Fitting an antibody Fv to a DUF6968 family protein

A protein surface that mixes charged and nonpolar side chains poses a double problem: a binder must cover the nonpolar ones without stranding the charges away from water or a partner. The largely helical site on this target, a DUF6968 family protein from Streptomyces, was such a surface. Every structure and effect on binding described here was computed, not measured.

Target sequence: MTMIHELGVVVAERELEARGINGERRPVVVKLGKPHPDPLGDGKDWCCPHQILGLGDESVMATFGVDSLQAFLLGVRHLKMELTERAATGAVALTWLGKPHLGRLNIYPEPE

Starting Fv: VH: EVTLKESGPALVKPTQTLTLTCTFSGFPFLHKGIAIGWIRQPPGKALEWLANIGGNDEKYYNPSLKNRLTISKDTSKNQVVLTMTNMDPVDTATYYCARLFILTLRVWGQGTMVTVSS VL: DIQMTQSPSSLSASVGDRVTITCLASEDIDEEVAWYQQKPGKAPKLLIYAAVFHSSGVPSRFSGSGSGTDYTLTISSLQPEDFATYYCQQAYSTTLTFGGGTKVEIK

Predicted structure:
């Protein structure tokens, strides 16, 4: 078994603010690492490491695609889905630049 | 963080009503995407979903069992309760509660074995 | 109800093998599928959600794929701790259904 658990060179990041029910505030940082060829050769050609700091599990995650762009775009979608669940679990509101949204992290149109 | 624990009787006689309690912690049970559900597994067999209750109090039941199932919550006690009427030996199974987010079973309790026999 | 037909029901494999498990939904479920691992005597554990995304702490040798009605869980290089039963579950309908399970055994 070998897996890529390192973020590597960070190519994109965003700082968000988590606001709890009692008004407490703390930073939440999302990071995407540079996509790289998948060393395991498991039928996917590229791996995009990514990470959330300050909200839930801080371990490095990965998404896989047939090229670097697909792996990266899936990484962005994965971050959006994880942030949504973690915010609901922790009863925090996530804001970016004071706005109650994640700064357009979705690649697809969101329902209302 | 998120934890769930099932409690209830280990042995139930046929025709009796089974009452199971899921005690949870680590999250506010208010968000519409969050639910607690019950799943059972007879020994050596596949998983079977029973019922869900959402943070918004919406309830969904397995259609084949809906006449026998009632799910409710008591948020002041961090509990979800499942009742299943008219128990039969074929209902012998391990019963799990789990926390869902948008219909995916993200965190599972350890399960409780319920045997239905005379 | 959306039926989930999982195959094979069991398989034997050696450490290091590539293992593929398939799940066929009775209708298009728009990639809303989850995969669970269950070891004997233990509760299931989520591996993959939304067809392709890993749950926290899941090793990269597990991958999910598929679209429409056809979905696959792949273990690229089987490890000793991967001998378990695997279940798919559709998360498209509020009436949840599971596949019948695939038991992965040591050869």
């Amino acid at each position: 078994m070998t897996m890529i658990h390192e973020l590597g060179v960070v190519v994109a990041e965003r700082e968000l603010e988590a606001r709890g029910i009692n008004g407490e505030r703390r930073p939440v940082v999302v990071k995407l690492g540079k996509p790289h060829p998948d060393p395991l050769g498991d039928g996917k050609d590229w791996c995009c490491p990514h990470q959330i700091l300050g909200l839930g599990d801080e371990s490095v995650m990965a998404t896989f695609g047939v090229d670097s762009l697909q792996a990266f775009l899936l990484g962005v979608r994965h971050l959006k889905m994880e942030l949504t669940e973690r915010a609901a679990t922790g009863a925090v509101a996530l804001t970016w630049l004071g706005k109650p949204h994640l700064g357009r992290l979705n690649i697809y149109p969101e329902p209302e | 963080e998120v934890t769930l624990k099932e409690s209830g009787p280990a042995l139930v006689k046929p025709t009796q009503t089974l009452t199971l309690t899921c005690t949870f912690s680590g999250f506010p049970f208010l968000h519409k995407g969050i639910a607690i559900g019950w799943i059972r597994q007879p020994p050596g067999k596949a998983l079977e979903w029973l019922a869900n209750i959402g943070g918004n109090d919406e309830k969904y039941y397995n259609p084949s069992l809906k006449n026998r199932l009632t799910i409710s919550k008591d948020t002041s006690k961090n509990q979800v309760v499942l009742t299943m009427t008219n128990m039969d030996p074929v209902d012998t199974a391990t019963y799990y509660c789990a926390r869902l987010f948008i219909l995916t079973l993200r965190v599972w309790g350890q399960g409780t074995m319920v045997t239905v026999s005379s | 109800d959306i039926q989930m037909t999982q195959s094979p029901s069991s398989l034997s494999a050696s450490v290091g093998d590539r293992v593929t498990i398939t799940c066929l939904a009775s209708e298009d479920i728009d990639e809303e599928v989850a995969w669970y691992q269950q070891k004997p005597g233990k509760a299931p554990k989520l591996l993959i959600y939304a067809a392709v995304f890993h749950s926290s702490g899941v090793p990269s040798r597990f991958s999910g794929s598929g679209s429409g009605t056809d979905y696959t869980l792949t273990i690229s290089s089987l490890q000793p701790e991967d001998f378990a039963t695997y279940y798919c579950q559709q998360a498209y309908s509020t009436t949840l259904t599971f596949g019948g399970g695939t038991k992965v055994e040591i050869k």

Binder residues are labelled VH or VL and numbered sequentially along each chain; unlabelled residues belong to the target. Each trial edited the best design so far, called the parent.

Trial 1 combined VH Y60S with VL E32K, and predicted affinity improved greatly. Neither position touched the target steadily before or after, and the backbone hydrogen bond from VL H54 to H78 was lost, so the contacts did not explain the gain. Both edits were carried forward.

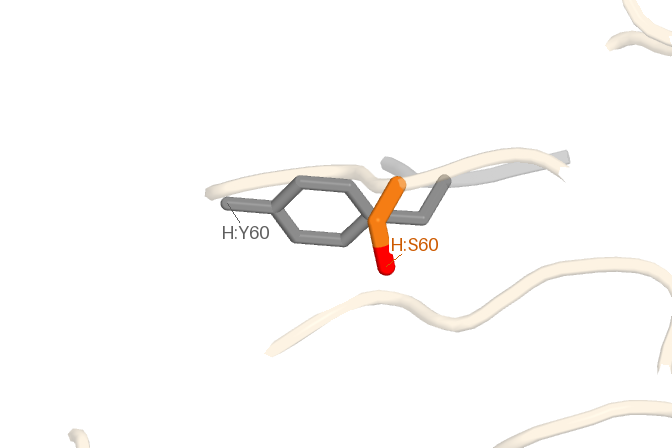
VH Y60S, with the old side chain gray and the new one orange; target residues, blue in close-ups, are too distant to appear here. The close-ups each come from a single predicted structure, whose polar contacts are dashed; some don't hold up in repeat predictions, and the text doesn't count them.

In trial 2, the VL F53T variant was expected to bind far more weakly than the parent. The phenylalanine had rested against T63, L74, R77, H78 and M81, whereas the variant could not be placed reliably on the target. Threonine was probably too small to cover this patch, and the edit was dropped.

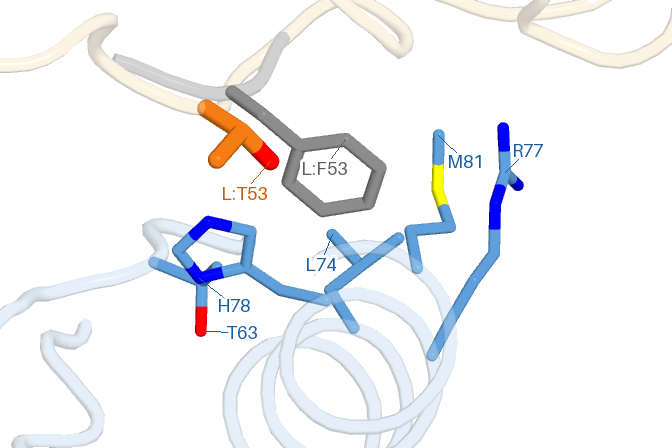
VL F53T with target residues T63, L74, R77, H78 and M81.

For VH P28V, VH K32P and VH I34L in trial 3, modelled binding rose. VH V28 lay against A91 and VH L34 against A88, like their predecessors, while VH position 32 still had no steady contact. A better fit around the two alanines was plausible, but no edit was isolated. All three entered the parent.

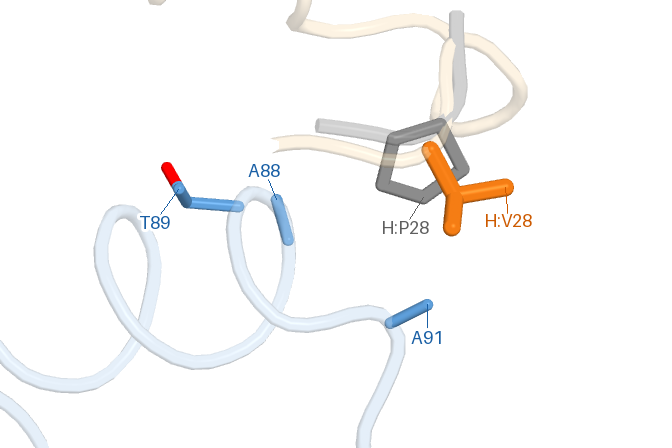
VH P28V beside target residues A88, T89 and A91.

Trial 4 introduced VH V28I, VL Y49Q and VL F53W, and predicted affinity declined steeply. In the parent, VL Y49 had hydrogen-bonded to H78 and E82 and shared M81 with VL F53, while VH V28 met A91. No dependable complex emerged to show which replacement was at fault, and the parent stood.

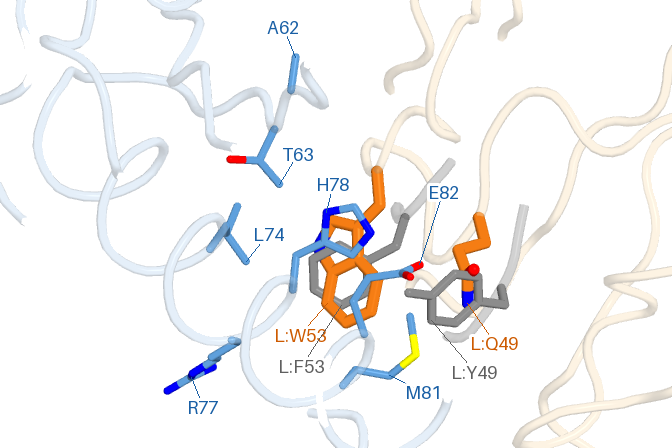
VL F53W and VL Y49Q, with target residues including L74, R77, H78, M81 and E82.

With VH F27L and VL F53R, the trial 5 variant was expected to bind much more weakly. It gave up one ring on T89 and another on the patch around L74, and its binding geometry was uncertain. An arginine near R77 might have been repelled, although the leucine could also have contributed. Neither was kept.

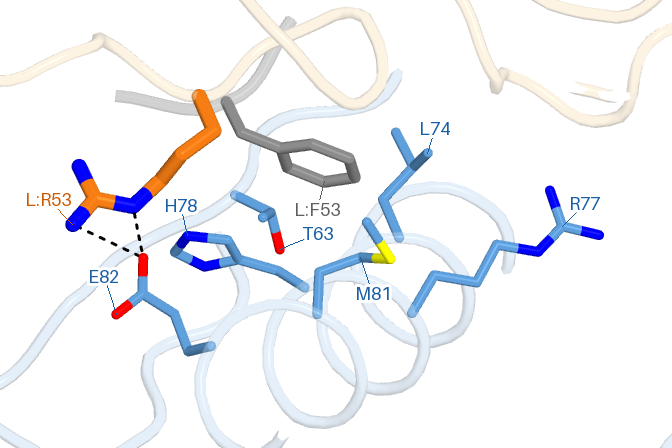
VL F53R with target residues T63, L74, R77, H78, M81 and E82.

For VH L105I in trial 6, computed binding rose. Neither isomer made steady contact with the target. Moving the side-chain branch nearer the backbone may have helped to shape CDR-H3, but the contacts offered no explanation. This variant became the parent.

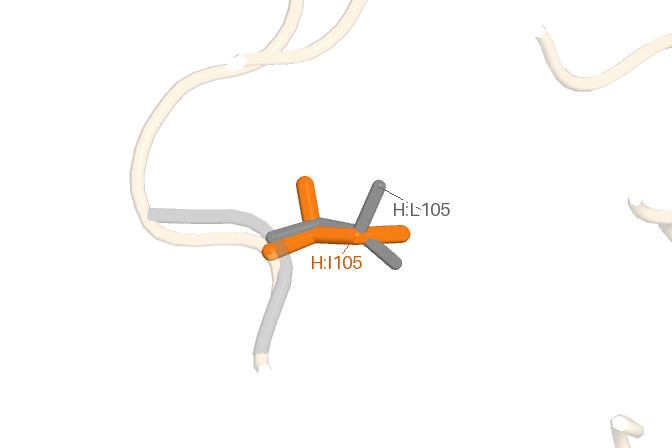
VH L105I, with no target residue near enough to be drawn.

Trial 7 made the edit VH F27P, and predicted affinity dropped sharply. Proline only grazed T89, where phenylalanine had packed. VH V28 also lost A91, and VL H54 and VL S60 lost F64, suggesting that the edit disturbed the seating of both chains. The phenylalanine stayed.

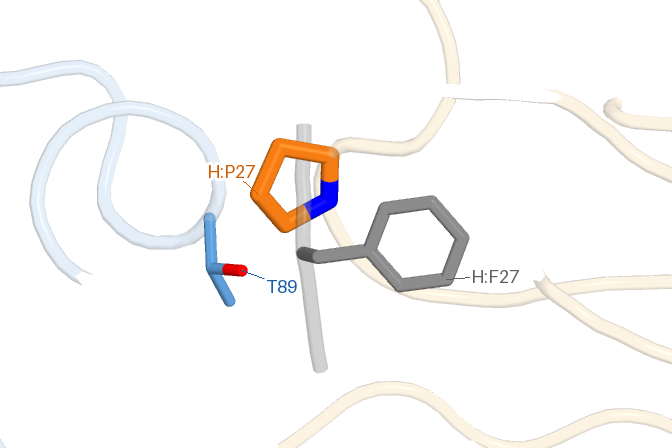
VH F27P beside target residue T89.

In trial 8, VH F101Y, VL E31L and VL Y49L were together expected to weaken binding greatly. VH Y101 kept the phenylalanine's contacts with E85 and A88 but lost T84. VL L31 could not form the parent's salt bridge to R77, and VL L49 surrendered the hydrogen bonds to H78 and E82 while scarcely reaching M81. Any of these losses could have mattered, and all three edits were discarded.

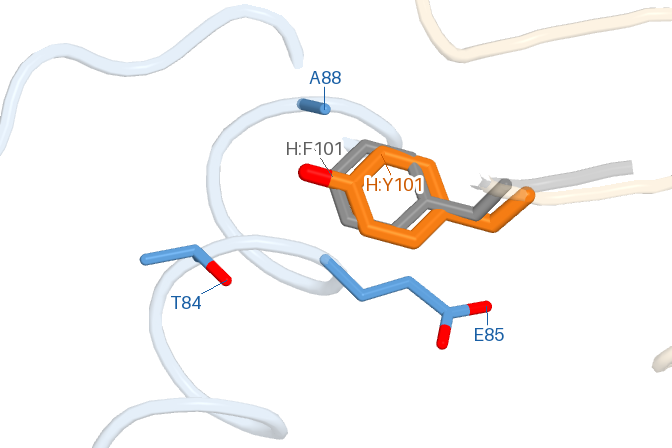
VH F101Y with target residues T84, E85 and A88.

For VH G26L and VH F101N in trial 9, modelled binding fell far below the parent's. Leucine reached A91, where glycine had only brushed T89, but the small, polar asparagine retained little of the ring's packing on T84, E85 and A88. The Fv shifted, gaining backbone hydrogen bonds with T89, H78 and D57 while losing the R77 salt bridge and the packing of VH F27 and VH V28. The new bonds apparently did not compensate, and the parent remained.

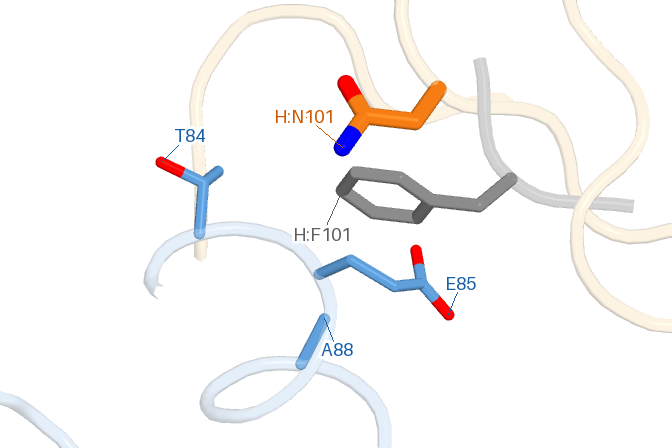
VH F101N with target residues T84, E85 and A88.

Trial 10 paired VH P32K with VL T94S, and predicted affinity hardly departed from the parent's. Neither position had made steady contact, and afterwards the restored lysine merely skimmed P111. Unless the edits offset each other, the proline had probably contributed little in trial 3. Neither edit was adopted.

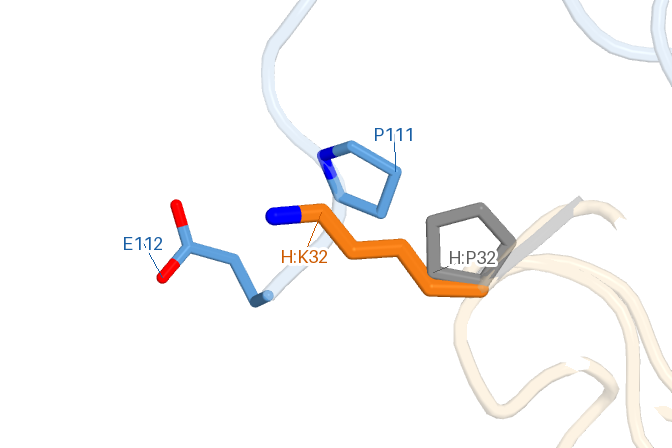
VH P32K near target residues P111 and E112.

Carrying VH V28L, VH H31Y and VL H54L, the trial 11 variant was expected to bind far less tightly. VH L28 still met A91, and VH Y31 added A91 to the histidine's contact with A88. However, VH F101 lost A88, and VL L54 traded packing on F64 for a glancing touch of H78. Extra bulk in CDR-H1 may have displaced useful packing, though the VL edit could equally have been responsible. The variant was set aside.

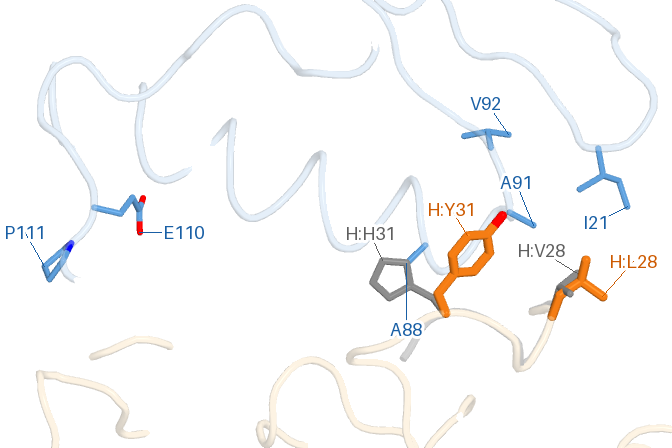
VH H31Y and VH V28L, with target residues including I21, A88 and A91.

For VH V28M and VL S56N in trial 12, computed binding held roughly level. Methionine kept A91 and also reached I21, while asparagine preserved the serine's hydrogen bond to D57. Each replacement seemed able to do its predecessor's job, but the parent was retained.

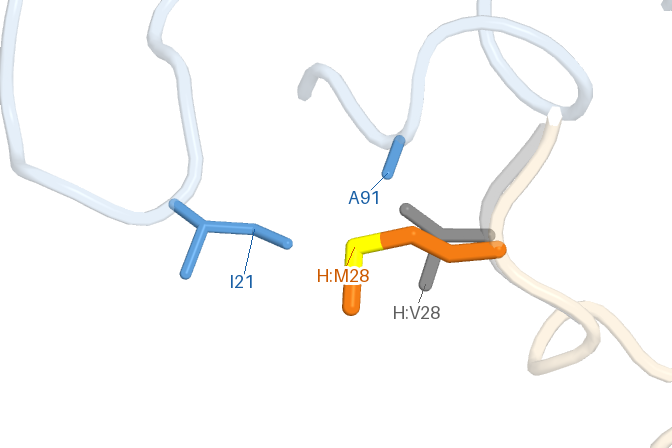
VH V28M with target residues I21 and A91.

Trial 13 joined VH L34V to VH I102Y, and predicted affinity showed a large decline. Valine, one carbon smaller than leucine, nearly lost touch with A88. VH position 102 had no steady contact in either form, although tyrosine might have altered the loop beside VH F101. Both edits were rejected.

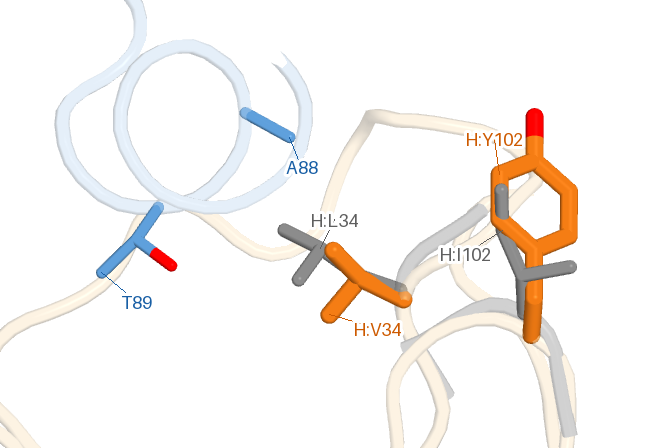
VH L34V and VH I102Y with target residues A88 and T89.

In trial 14, the variant with VH N56D, VL F53L and VL T94S was expected to bind more weakly. Leucine kept L74 and H78 but gave up T63, R77 and M81, suggesting that it only partly replaced the ring. The other edited positions still lacked steady contacts. The Fv also moved, forming hydrogen bonds with T89 and D38 and breaking the one from VL S56 to D57. The parent was unchanged.

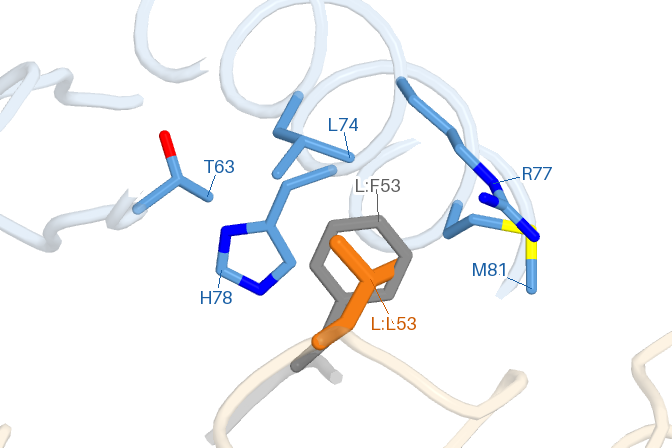
VL F53L with target residues T63, L74, R77, H78 and M81.

For VL Y49S and VL H54E in trial 15, modelled binding fell steeply. Serine kept none of the tyrosine's contacts with H78, M81 and E82, presumably because its hydroxyl lacked the reach provided by the ring. Glutamate only brushed H5 and H78 instead of packing on F64, which VL S60 also lost. Neither edit went forward.

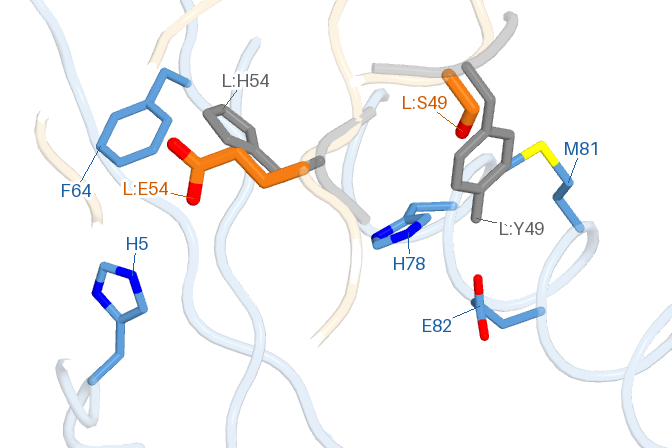
VL H54E and VL Y49S with target residues H5, F64, H78, M81 and E82.

Trial 16 tested VH F101V with VL Y49R, and predicted affinity sank far below the parent's. The edits removed rings from adjoining helical stretches, T84 to A88 and H78 to E82. With no trustworthy model of the complex, their effects could not be separated, and both were dropped.

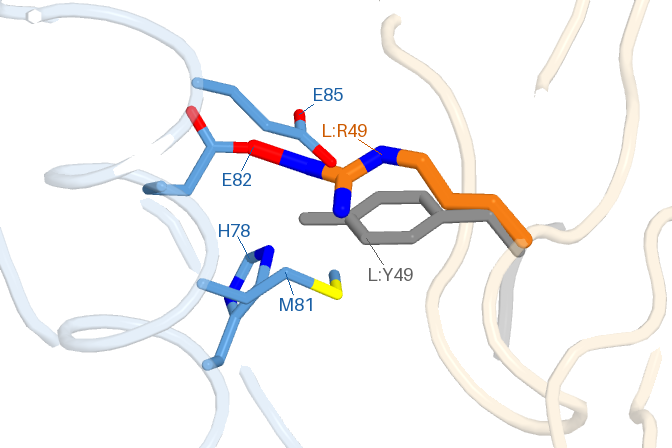
VL Y49R with target residues H78, M81, E82 and E85.

With VH F27Y, VH L34I and VH R99P, the trial 17 variant was expected to bind much less tightly. Proline forfeited the arginine's salt bridge to E85 and hydrogen bond to T89, a plausible source of the loss. VH I34 still met A88, but the ring at VH position 27 moved from T89 to I21 and A91. VH L30 replaced VH V28 on A91, and VH H31 gained A87. The parent stood.

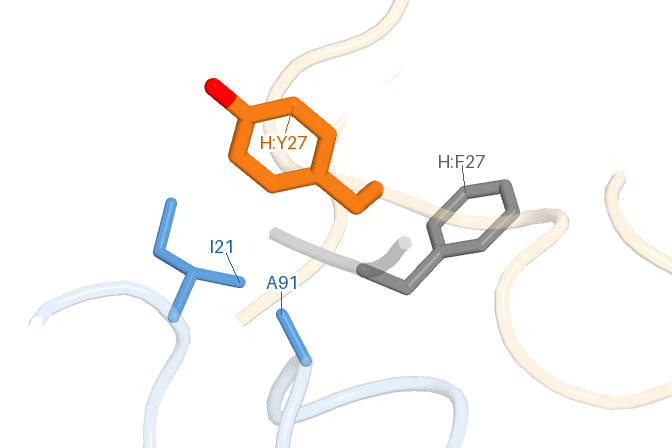
VH F27Y with target residues I21 and A91, the old binder laid onto the new pose.

For VH F27S, VH L34H and VH R106F in trial 18, computed binding fell sharply. Polar side chains replaced those covering T89 and A88, and phenylalanine replaced an arginine that had paired with E82 and leaned on E85. Each exchange could have mismatched the local chemistry, but the complex was too uncertain to tell. None was kept.

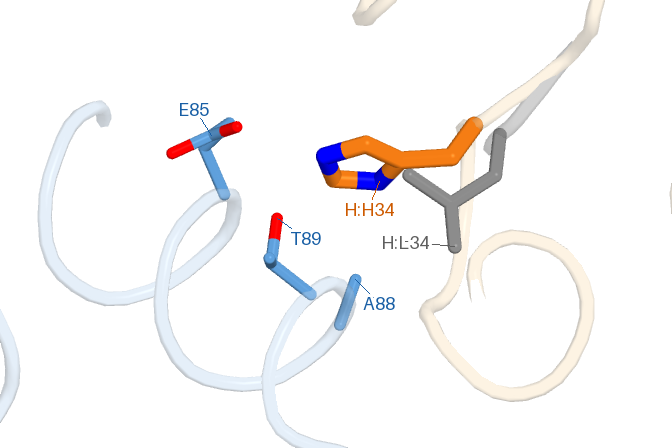
VH L34H with target residues E85, A88 and T89, the variant laid onto the parent's pose.

The best design was therefore that of trial 6, carrying VH P28V, VH K32P, VH I34L, VH Y60S, VH L105I and VL E32K. Its interface was modelled with confidence, and its predicted binding was far better than at the start.

Final Fv: VH: EVTLKESGPALVKPTQTLTLTCTFSGFVFLHPGLAIGWIRQPPGKALEWLANIGGNDEKSYNPSLKNRLTISKDTSKNQVVLTMTNMDPVDTATYYCARLFILTIRVWGQGTMVTVSS VL: DIQMTQSPSSLSASVGDRVTITCLASEDIDEKVAWYQQKPGKAPKLLIYAAVFHSSGVPSRFSGSGSGTDYTLTISSLQPEDFATYYCQQAYSTTLTFGGGTKVEIK

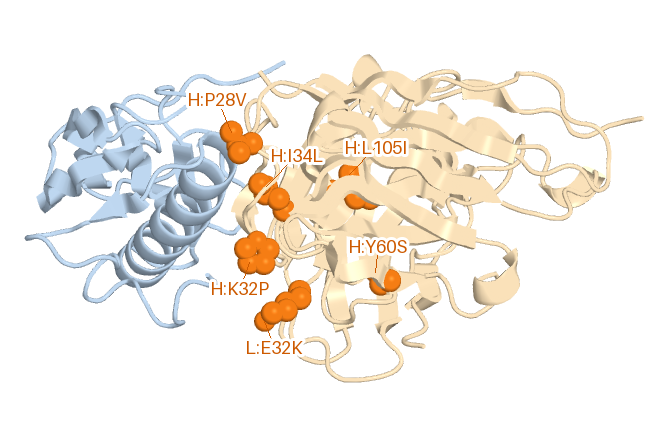
The final complex, with the target pale blue, the binder pale orange and side chains that differ from the start as orange spheres.

The predictions favored aromatic rings along the target's helical surface: VL F53 on the patch around L74 and M81, VL Y49 with hydrogen bonds to H78 and E82, VH F101 across T84, E85 and A88, and VH F27 on T89. Complementary charges accompanied them, with VH R99 at E85, VH R106 at E82 and VL E31 at R77. Valine at VH 28 and leucine at VH 34 suited A91 and A88, while VL H54 covered F64 and a small hydrogen-bonding residue at VL 56 served D57.

The predictions disfavored replacing those rings, even with other aromatics, or removing the paired charges, although only VL F53 and VH F27 among them were edited alone. The predicted gains came from leaving this core intact while changing residues at its edge or outside direct contact.